# Side-chain changes in a minibinder against 8-oxo-dGTP diphosphatase

The target is an 8-oxo-dGTP diphosphatase from Bacillota, an enzyme that hydrolyses an oxidised, mutagenic nucleotide. The site lies mainly on helices and loops toward its C-terminus, bordered by a strand.

Target sequence: MLEVSAAILEQDGKILICQRSASKSCGLLWEFPGGKKEPHETIAQSLVRECQEELGITICKPVFFADVILPDKNLHLNFFKTAIQSGCLTRKEHAAFAWISPDEIGQYTFCPSDQQMLATVSLNALFQPYSSCQDKD

Starting minibinder, 93 residues: MSEGMKIYNEFTPLQQFLASQIGFKVLEKRGIKTGVGGAERLFEEVAEEFGLSFEEVMKLTKKFMKKIPNVAEAFKHLDELAEEFIKELKENQ

The predicted pose of the binder on its target:
């Protein structure tokens, strides 16, 4: 089964959602950013790499949040709570970014797999502040 | 597939999302800790809390969702919608 990582980036009570490029499958639909795991990395490591490649940021330690299995697509999505540790969001692959609050989430049409995850979690849990990003010596 | 899950599966993805969020908010307002779980488990917990069957809760959910004219905007009013749904659940206990 194809292993995919996705980041739920939290900042100041908002989460980041990303609009897929028009040329991609599910083009112009919204998603949580991430990508396919490579053979020599853990799923958490793949997320760190994908956030650097796609968003230009270094993320804090990812914490597992939820997963979705789509057997008909041979797909296993792994969603992790995290935050920006350093860097500034750079649009490399996506058509747009949005930092959204809980009351805005219904305004966006998500990719089917992301929509499936959203239906299985409370908004309180989804928007809970990420507190593991520590600036330690 | 249960009759209750057939009802849930008739909803559009956005309706499923809204219905689940109303269900989570109902449990939270009743002091029940929630987090991550599928819709069947969620609405079974709602049913248990209100002394109703799963099928009864899903039929009430279907009736309630039909009264929501703009599903996307409803996310701004989840607390109010959950309070209204609690009233519906209590009336059917």
């Amino acid at each position: 089964m194809l292993e995919v990582s996705a980041a739920i980036l939290e900042q100041d009570g908002k989460i980041l959602i990303c609009q897929r490029s028009a040329s991609k499958s599910c083009g112009l639909l919204w998603e949580f950013p991430g990508g396919k795991k490579e053979p020599h990395e853990t799923i958490a490591q793949s997320l760190v790499r994908e956030c650097q490649e796609e968003l230009g940021i270094t993320i804090c330690k990812p914490v597992f949040f939820a997963d979705v299995i789509l057997p008909d697509k041979n797909l296993h999505l792994n969603f992790f709570k995290t935050a920006i540790q350093s860097g500034c969001l750079t649009r490399k692959e996506h058509a747009a970014f949005a930092w959204i609050s809980p009351d805005e989430i219904g305004q966006y049409t998500f990719c089917p797999s992301d929509q499936q995850m959203l239906a299985t979690v409370s908004l309180n849990a989804l928007f809970q502040p990420y507190s593991s990003c520590q600036d330690k010596d | 597939m249960s009759e209750g899950m057939k009802i849930y599966n008739e909803f559009t993805p956005l309706q499923q999302f809204l219905a689940s969020q109303i269900g989570f908010k109902v449990l939270e307002k009743r002091g029940i800790k929630t987090g991550v779980g599928g819709a069947e488990r969620l609405f079974e917990e709602v049913a248990e809390e209100f002394g109703l069957s799963f099928e009864e809760v899903m039929k009430l959910t279907k009736k309630f969702m039909k009264k929501i004219p703009n599903v996307a905007e409803a996310f701004k009013h989840l607390d109010e919608l959950a309070e209204e749904f609690i009233k519906e659940l209590k009336e059917n206990q």

All structures and effects on binding described here are computed rather than measured.

Initially, the binder's second helix presents Phe17, Ser20, Gln21, Phe24 and Glu28, chiefly to the target segment from Leu118 to Asn124. The binder loop from Gly35 to Gly37 runs alongside that segment, while Phe75 and Lys76 in the fifth helix meet the target around Asp103 to Gly106.

## 1. Q21P

If Q21P is made, binding is predicted to be far poorer than in the starting design. Binder Gln21 hydrogen-bonds to the backbone of target Leu118, Val121 and Leu123, whereas the proline variant cannot be placed reliably. Proline donates no hydrogen bonds and probably also distorts the helix.

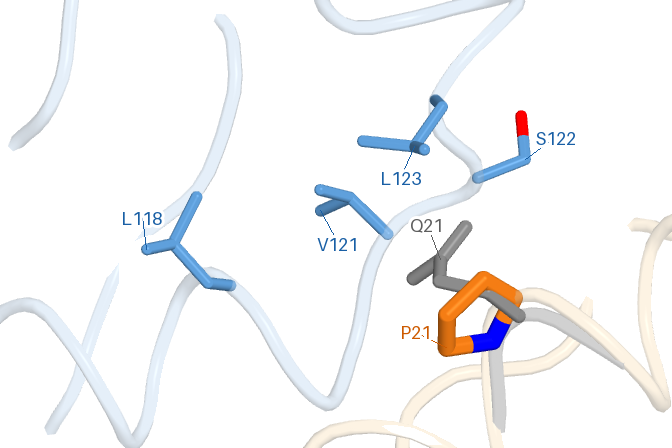
Q21P laid onto the earlier pose, with the old side chain gray, the new one orange, and target Leu118, Val121, Ser122 and Leu123 blue. These views use one predicted model apiece and draw its polar contacts as dashes; the text counts only contacts that most of the models share.

## 2. V36Y

V36Y is flagged for a predicted loss of affinity. Binder Val36 rests against target Val121; tyrosine keeps that contact, reaches Ala66 and Thr120, and hydrogen-bonds to Asp67. These added contacts do not explain the loss.

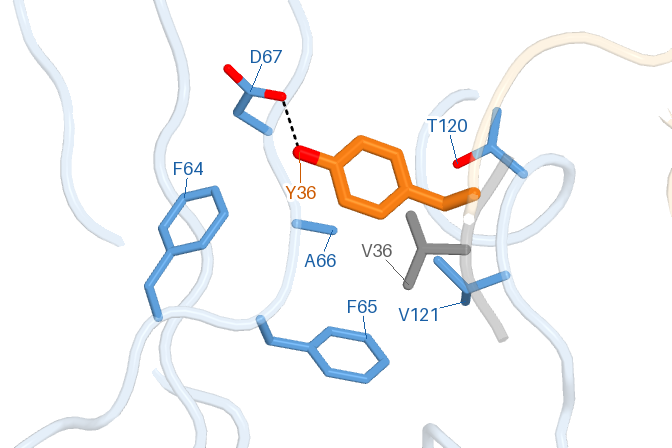
V36Y beside target Ala66, Asp67, Thr120 and Val121.

## 3. Q21V

The Q21V variant's affinity is estimated to be far lower than that of the starting design. No dependable binding mode emerges. Like proline, valine lacks the amide that engages the target backbone, which suggests that this position needs polar bonding.

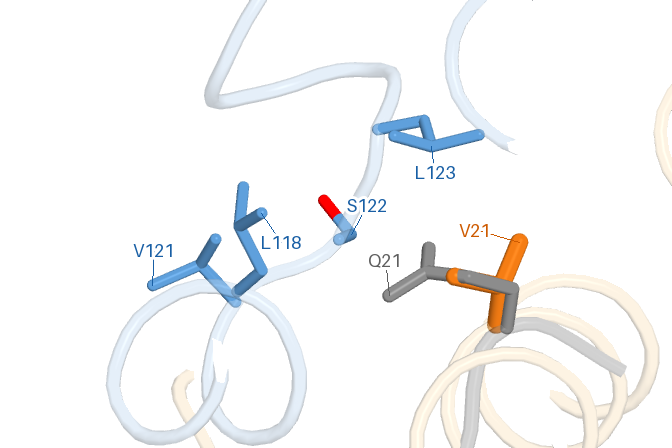
Q21V superimposed on the earlier pose, near target Leu118 and Val121 to Leu123.

## 4. K76Y

Should K76Y be made, recognition of the target is expected to continue essentially unaltered. Binder Lys76 lies against target Asp103, and tyrosine extends the contact to Glu104 and Gln107. The positive charge appears dispensable, but the broader contact brings no clear benefit and the change is not kept.

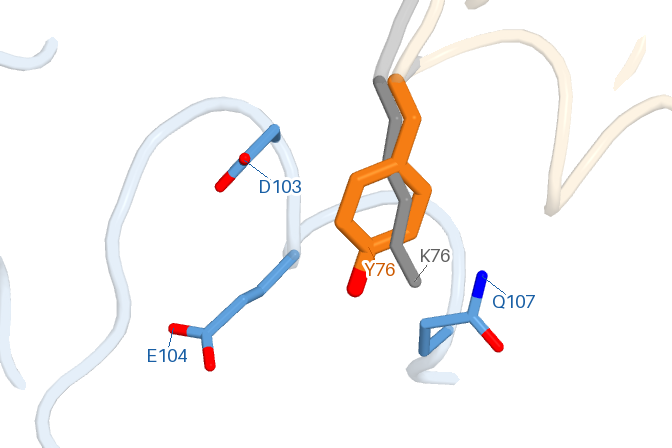
K76Y with target Asp103, Glu104 and Gln107.

## 5. G35V

According to the prediction, G35V makes the binder far worse at holding the target. The main-chain hydrogen bond from binder Gly35 to target Ser122 disappears. Further along the loop, Val36 leaves target Val121 and Gly37 loses its backbone bond to target Thr120. Glycine probably permits a loop shape or a close approach that valine cannot.

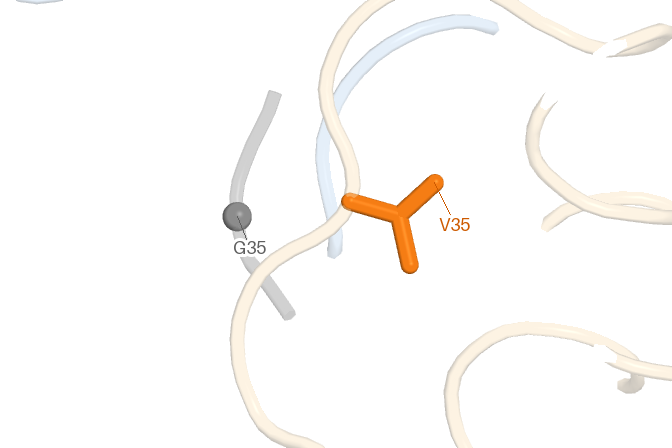
G35V with the old binder laid onto the new pose, and no target residue near enough to draw.

## 6. E28K/F75Q

The binder is changed by E28K/F75Q, and severe impairment is predicted to follow. Originally, binder Glu28 hydrogen-bonds to target Asn124, and Phe75 covers target Ile105 and Gly106. The variant has no trustworthy placement, and the charge reversal, the lost ring or both could be responsible.

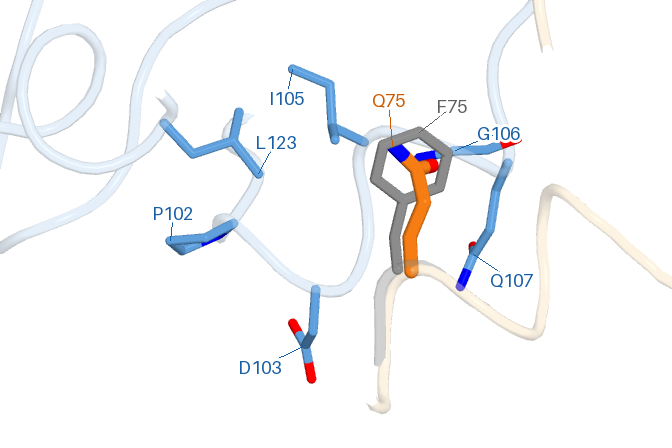
F75Q overlaid on the earlier pose, near target Asp103, Ile105, Gly106 and Leu123.

## 7. F75H

If F75H is made, modelled binding is poorer. Histidine still touches target Ile105 and hydrogen-bonds to the backbone of Pro102 and Asp103, but gives up phenylalanine's contact with Gly106. The polar bonds apparently do not compensate for a smaller, less hydrophobic ring.

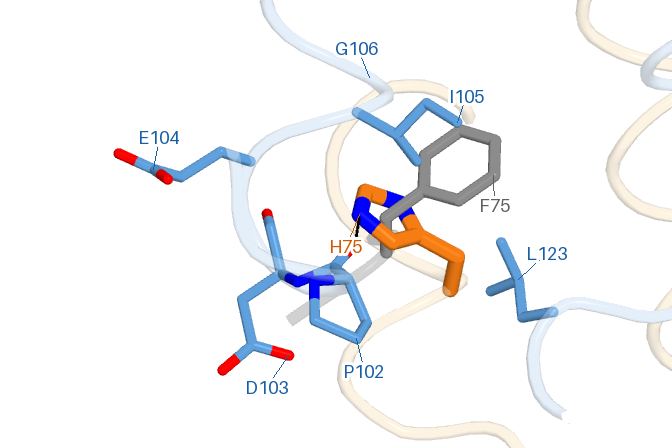
F75H among target Pro102, Asp103, Ile105 and Gly106.

## 8. F24S

F24S is flagged for a large predicted drop in affinity. Binder Phe24 lies across target Thr120, Val121 and Ser122, and with serine the complex is no longer well defined. A small polar side chain presumably cannot cover this surface.

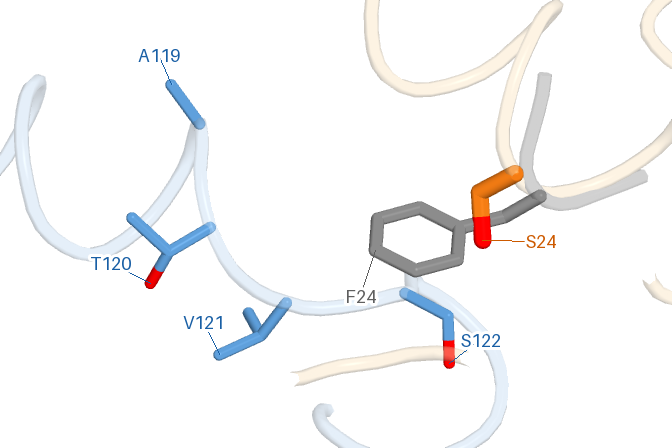
F24S facing target Ala119 to Ser122.

## 9. F24M

The F24M variant's affinity is estimated to be far below that of the starting design. Methionine is hydrophobic, yet it too yields no reliable complex. The target surface from Thr120 to Ser122 may therefore need the flat, rigid face of a ring.

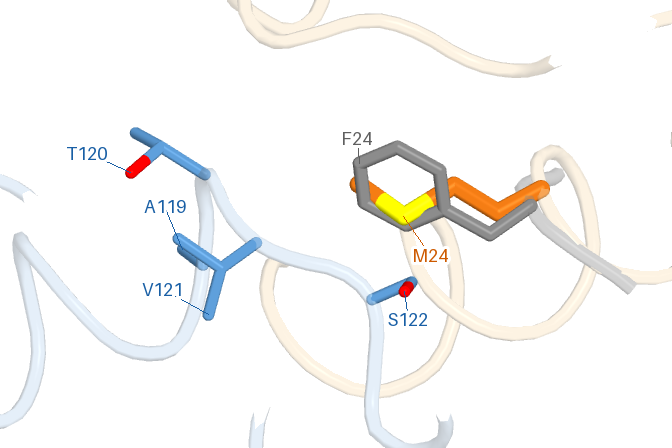
F24M beside target Ala119 to Ser122.

## 10. K76E

Should K76E be made, recognition is expected to deteriorate sharply. Glutamate, like lysine, sits against target Asp103. Since neutral tyrosine is tolerated here, repulsion between acidic side chains is a likelier cause than the loss of positive charge.

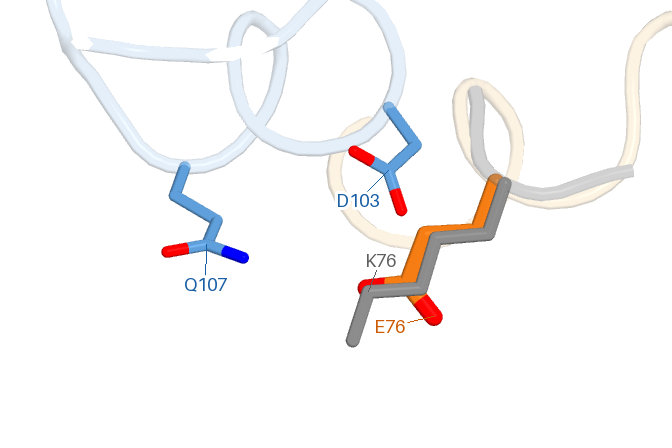
K76E with target Asp103 and Gln107.

## 11. F75G/K76Y

According to the prediction, F75G/K76Y leaves the binder much less able to hold the target. Its position on the target becomes uncertain. Because K76Y alone makes little difference, the probable cause is removal of the binder ring that covers target Ile105 and Gly106.

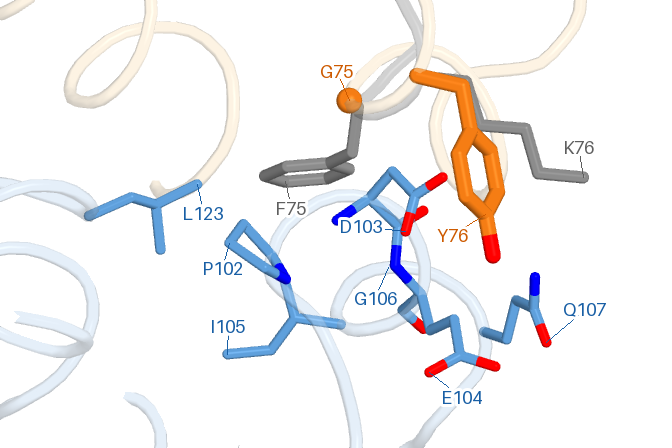
F75G/K76Y laid onto the earlier pose, near target Pro102 to Gln107 and Leu123.

## 12. F24K/V36R

The binder is changed by F24K/V36R, and the computed result is a major impairment. Both original side chains touch target Val121, and their charged replacements give no convincing complex. Charge probably suits this nonpolar patch badly, although the changes cannot be judged separately.

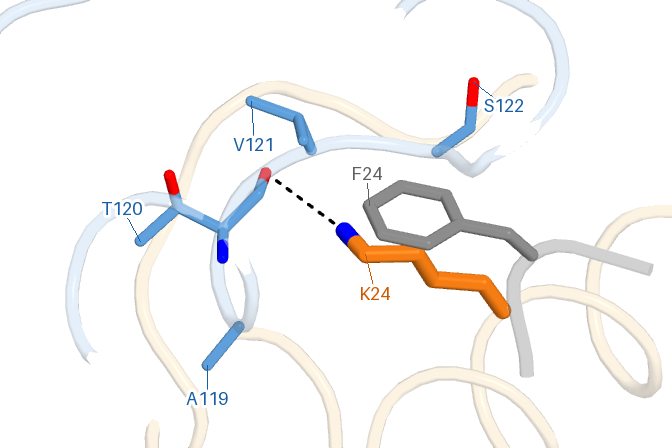
F24K next to target Ala119 to Ser122.

## 13. F17A

If F17A is made, binding is predicted to be poorer. Binder Phe17 nestles among target Ile105, Leu118 and Leu123, whereas alanine only grazes Gln115, Leu118 and Ala119. Binder Ala72 gains contact with target Gly106, seemingly too little to replace the lost hydrophobic burial.

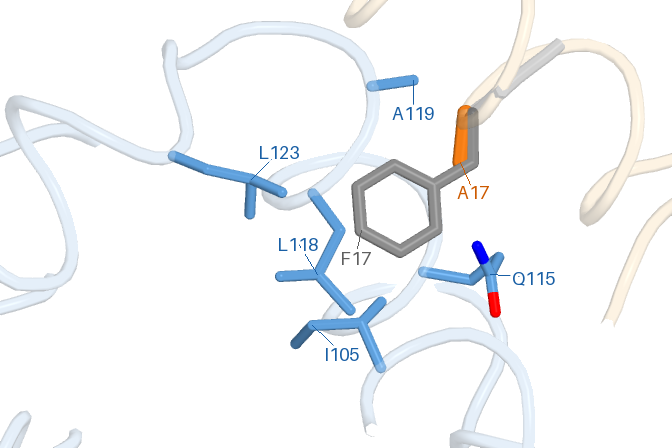
F17A with target Ile105, Gln115, Leu118, Ala119 and Leu123.

## 14. L14V/F24M

L14V/F24M is flagged for a steep fall in computed affinity. Binder Leu14, in the second helix, originally just brushes target Gly106, and the variant cannot be positioned with confidence. F24M alone also fares far worse, so little can be inferred about valine at position 14.

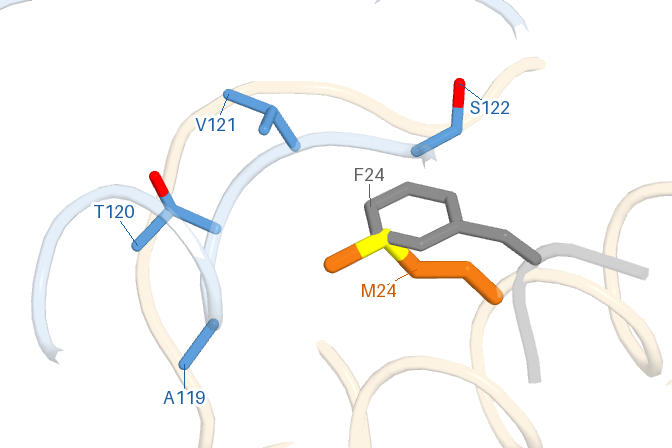
The F24M change of this design, near target Ala119 to Ser122.

## 15. E28M

The E28M variant's affinity is estimated to be far lower than that of the starting sequence, still the best design so far. Methionine cannot reproduce the hydrogen bond from binder Glu28 to target Asn124, and no reliable arrangement is found. A good hydrogen-bond acceptor, perhaps an acidic one, seems to be needed.

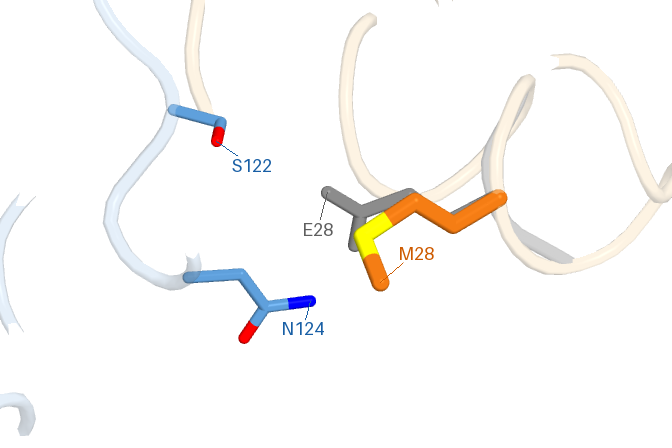
E28M superimposed on the earlier pose, beside target Ser122 and Asn124.

## 16. Q21N

Should Q21N be made, recognition is expected to improve, and this becomes the best design so far. Asparagine retains the amide on a shorter side chain. It loses the bond to target Leu118 but still hydrogen-bonds to the backbone of Val121 and Leu123 and lies against Ser122 and Leu123.

Elsewhere, binder Glu28 gains a hydrogen bond to target Ser122, and binder Phe75 reaches target Leu123. The shorter amide may let these neighbours settle closer.

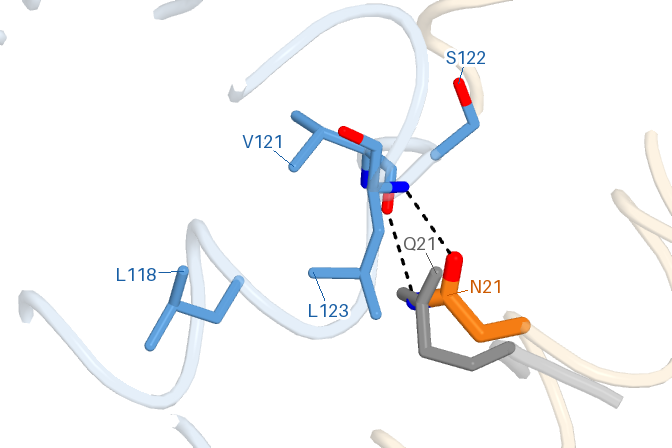
Q21N with target Leu118, Val121, Ser122 and Leu123.

## 17. N21Q/E88L

According to the prediction, N21Q/E88L holds the target less well than the best design so far. Glutamine regains its bond to target Leu118, but binder Phe75 parts from target Leu123, and binder Pro13 from target Gln115. Position 88, in the binder's fifth helix, makes no persistent contact as either residue. The reversion is the likelier cause, given design 16, though E88L may contribute. Asn21 is retained.

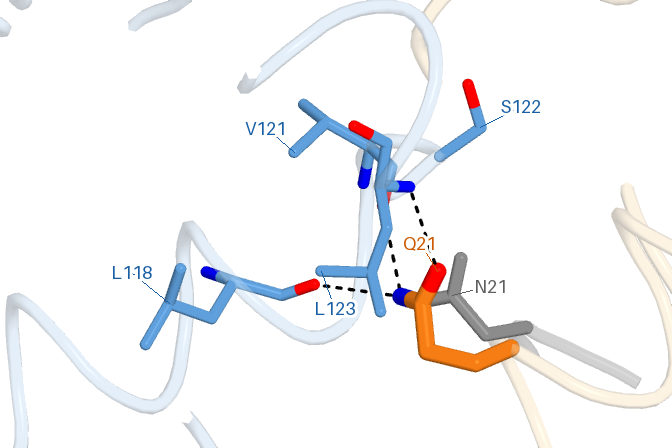
N21Q beside target Leu118 and Val121 to Leu123.

## 18. L14Y/F17I

The Asn21 binder is changed by L14Y/F17I, and enhanced binding is predicted to follow, so both changes are kept. Where leucine hardly reaches the target, binder Tyr14 hydrogen-bonds to the backbone of target Tyr108 and Phe110 and leans on Gln115. Binder Ile17 keeps phenylalanine's contact with target Leu118 but exchanges Ile105 and Leu123 for Gln115 and Ala119.

Binder Pro13 loses contact with target Gln115, and binder Glu28 now touches target Asn124 without a hydrogen bond. Tyrosine plausibly adds a polar anchor while isoleucine preserves hydrophobic cover, but neither is tested alone.

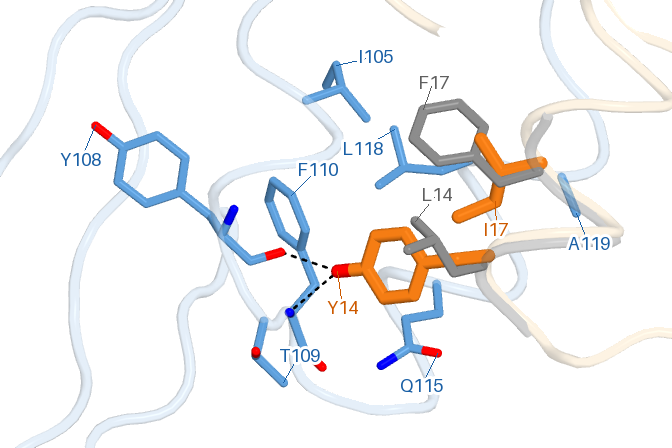
L14Y/F17I among target Tyr108, Phe110, Gln115, Leu118 and Ala119.

## What the target asks of a binder

The best design overall carries L14Y/F17I/Q21N. It is predicted to bind far better than the starting design, with a confidently modelled interface.

Final sequence: MSEGMKIYNEFTPYQQILASNIGFKVLEKRGIKTGVGGAERLFEEVAEEFGLSFEEVMKLTKKFMKKIPNVAEAFKHLDELAEEFIKELKENQ

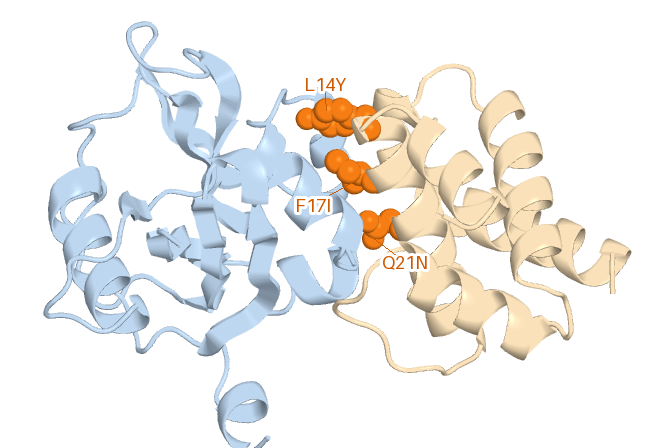
The final complex, with the target pale blue, the binder pale orange and the side chains changed by L14Y/F17I/Q21N as orange spheres.

The predictions favor a binder that satisfies the target's exposed backbone. On the second helix, this means an amide at position 21, preferably asparagine, facing target Val121 and Leu123. Binder Tyr14, favored together with Ile17, extends this bonding to the target loop at Tyr108 and Phe110. Binder Ser20 and Gly37 also bond to the target backbone, although neither is varied.

Around these bonds, the favored binder has phenylalanine at 24 and 75, a substantial hydrophobic side chain at 17, and glutamate at 28 beside target Ser122 and Asn124. Its loop does best with glycine at 35 and compact valine at 36, while position 76 accepts lysine or tyrosine.

The predictions argue against removing the amide at 21, replacing either phenylalanine with a smaller or more polar residue, trimming 17 to alanine, losing the carboxylate at 28, enlarging 35 or 36, and placing an acid at 76 against target Asp103.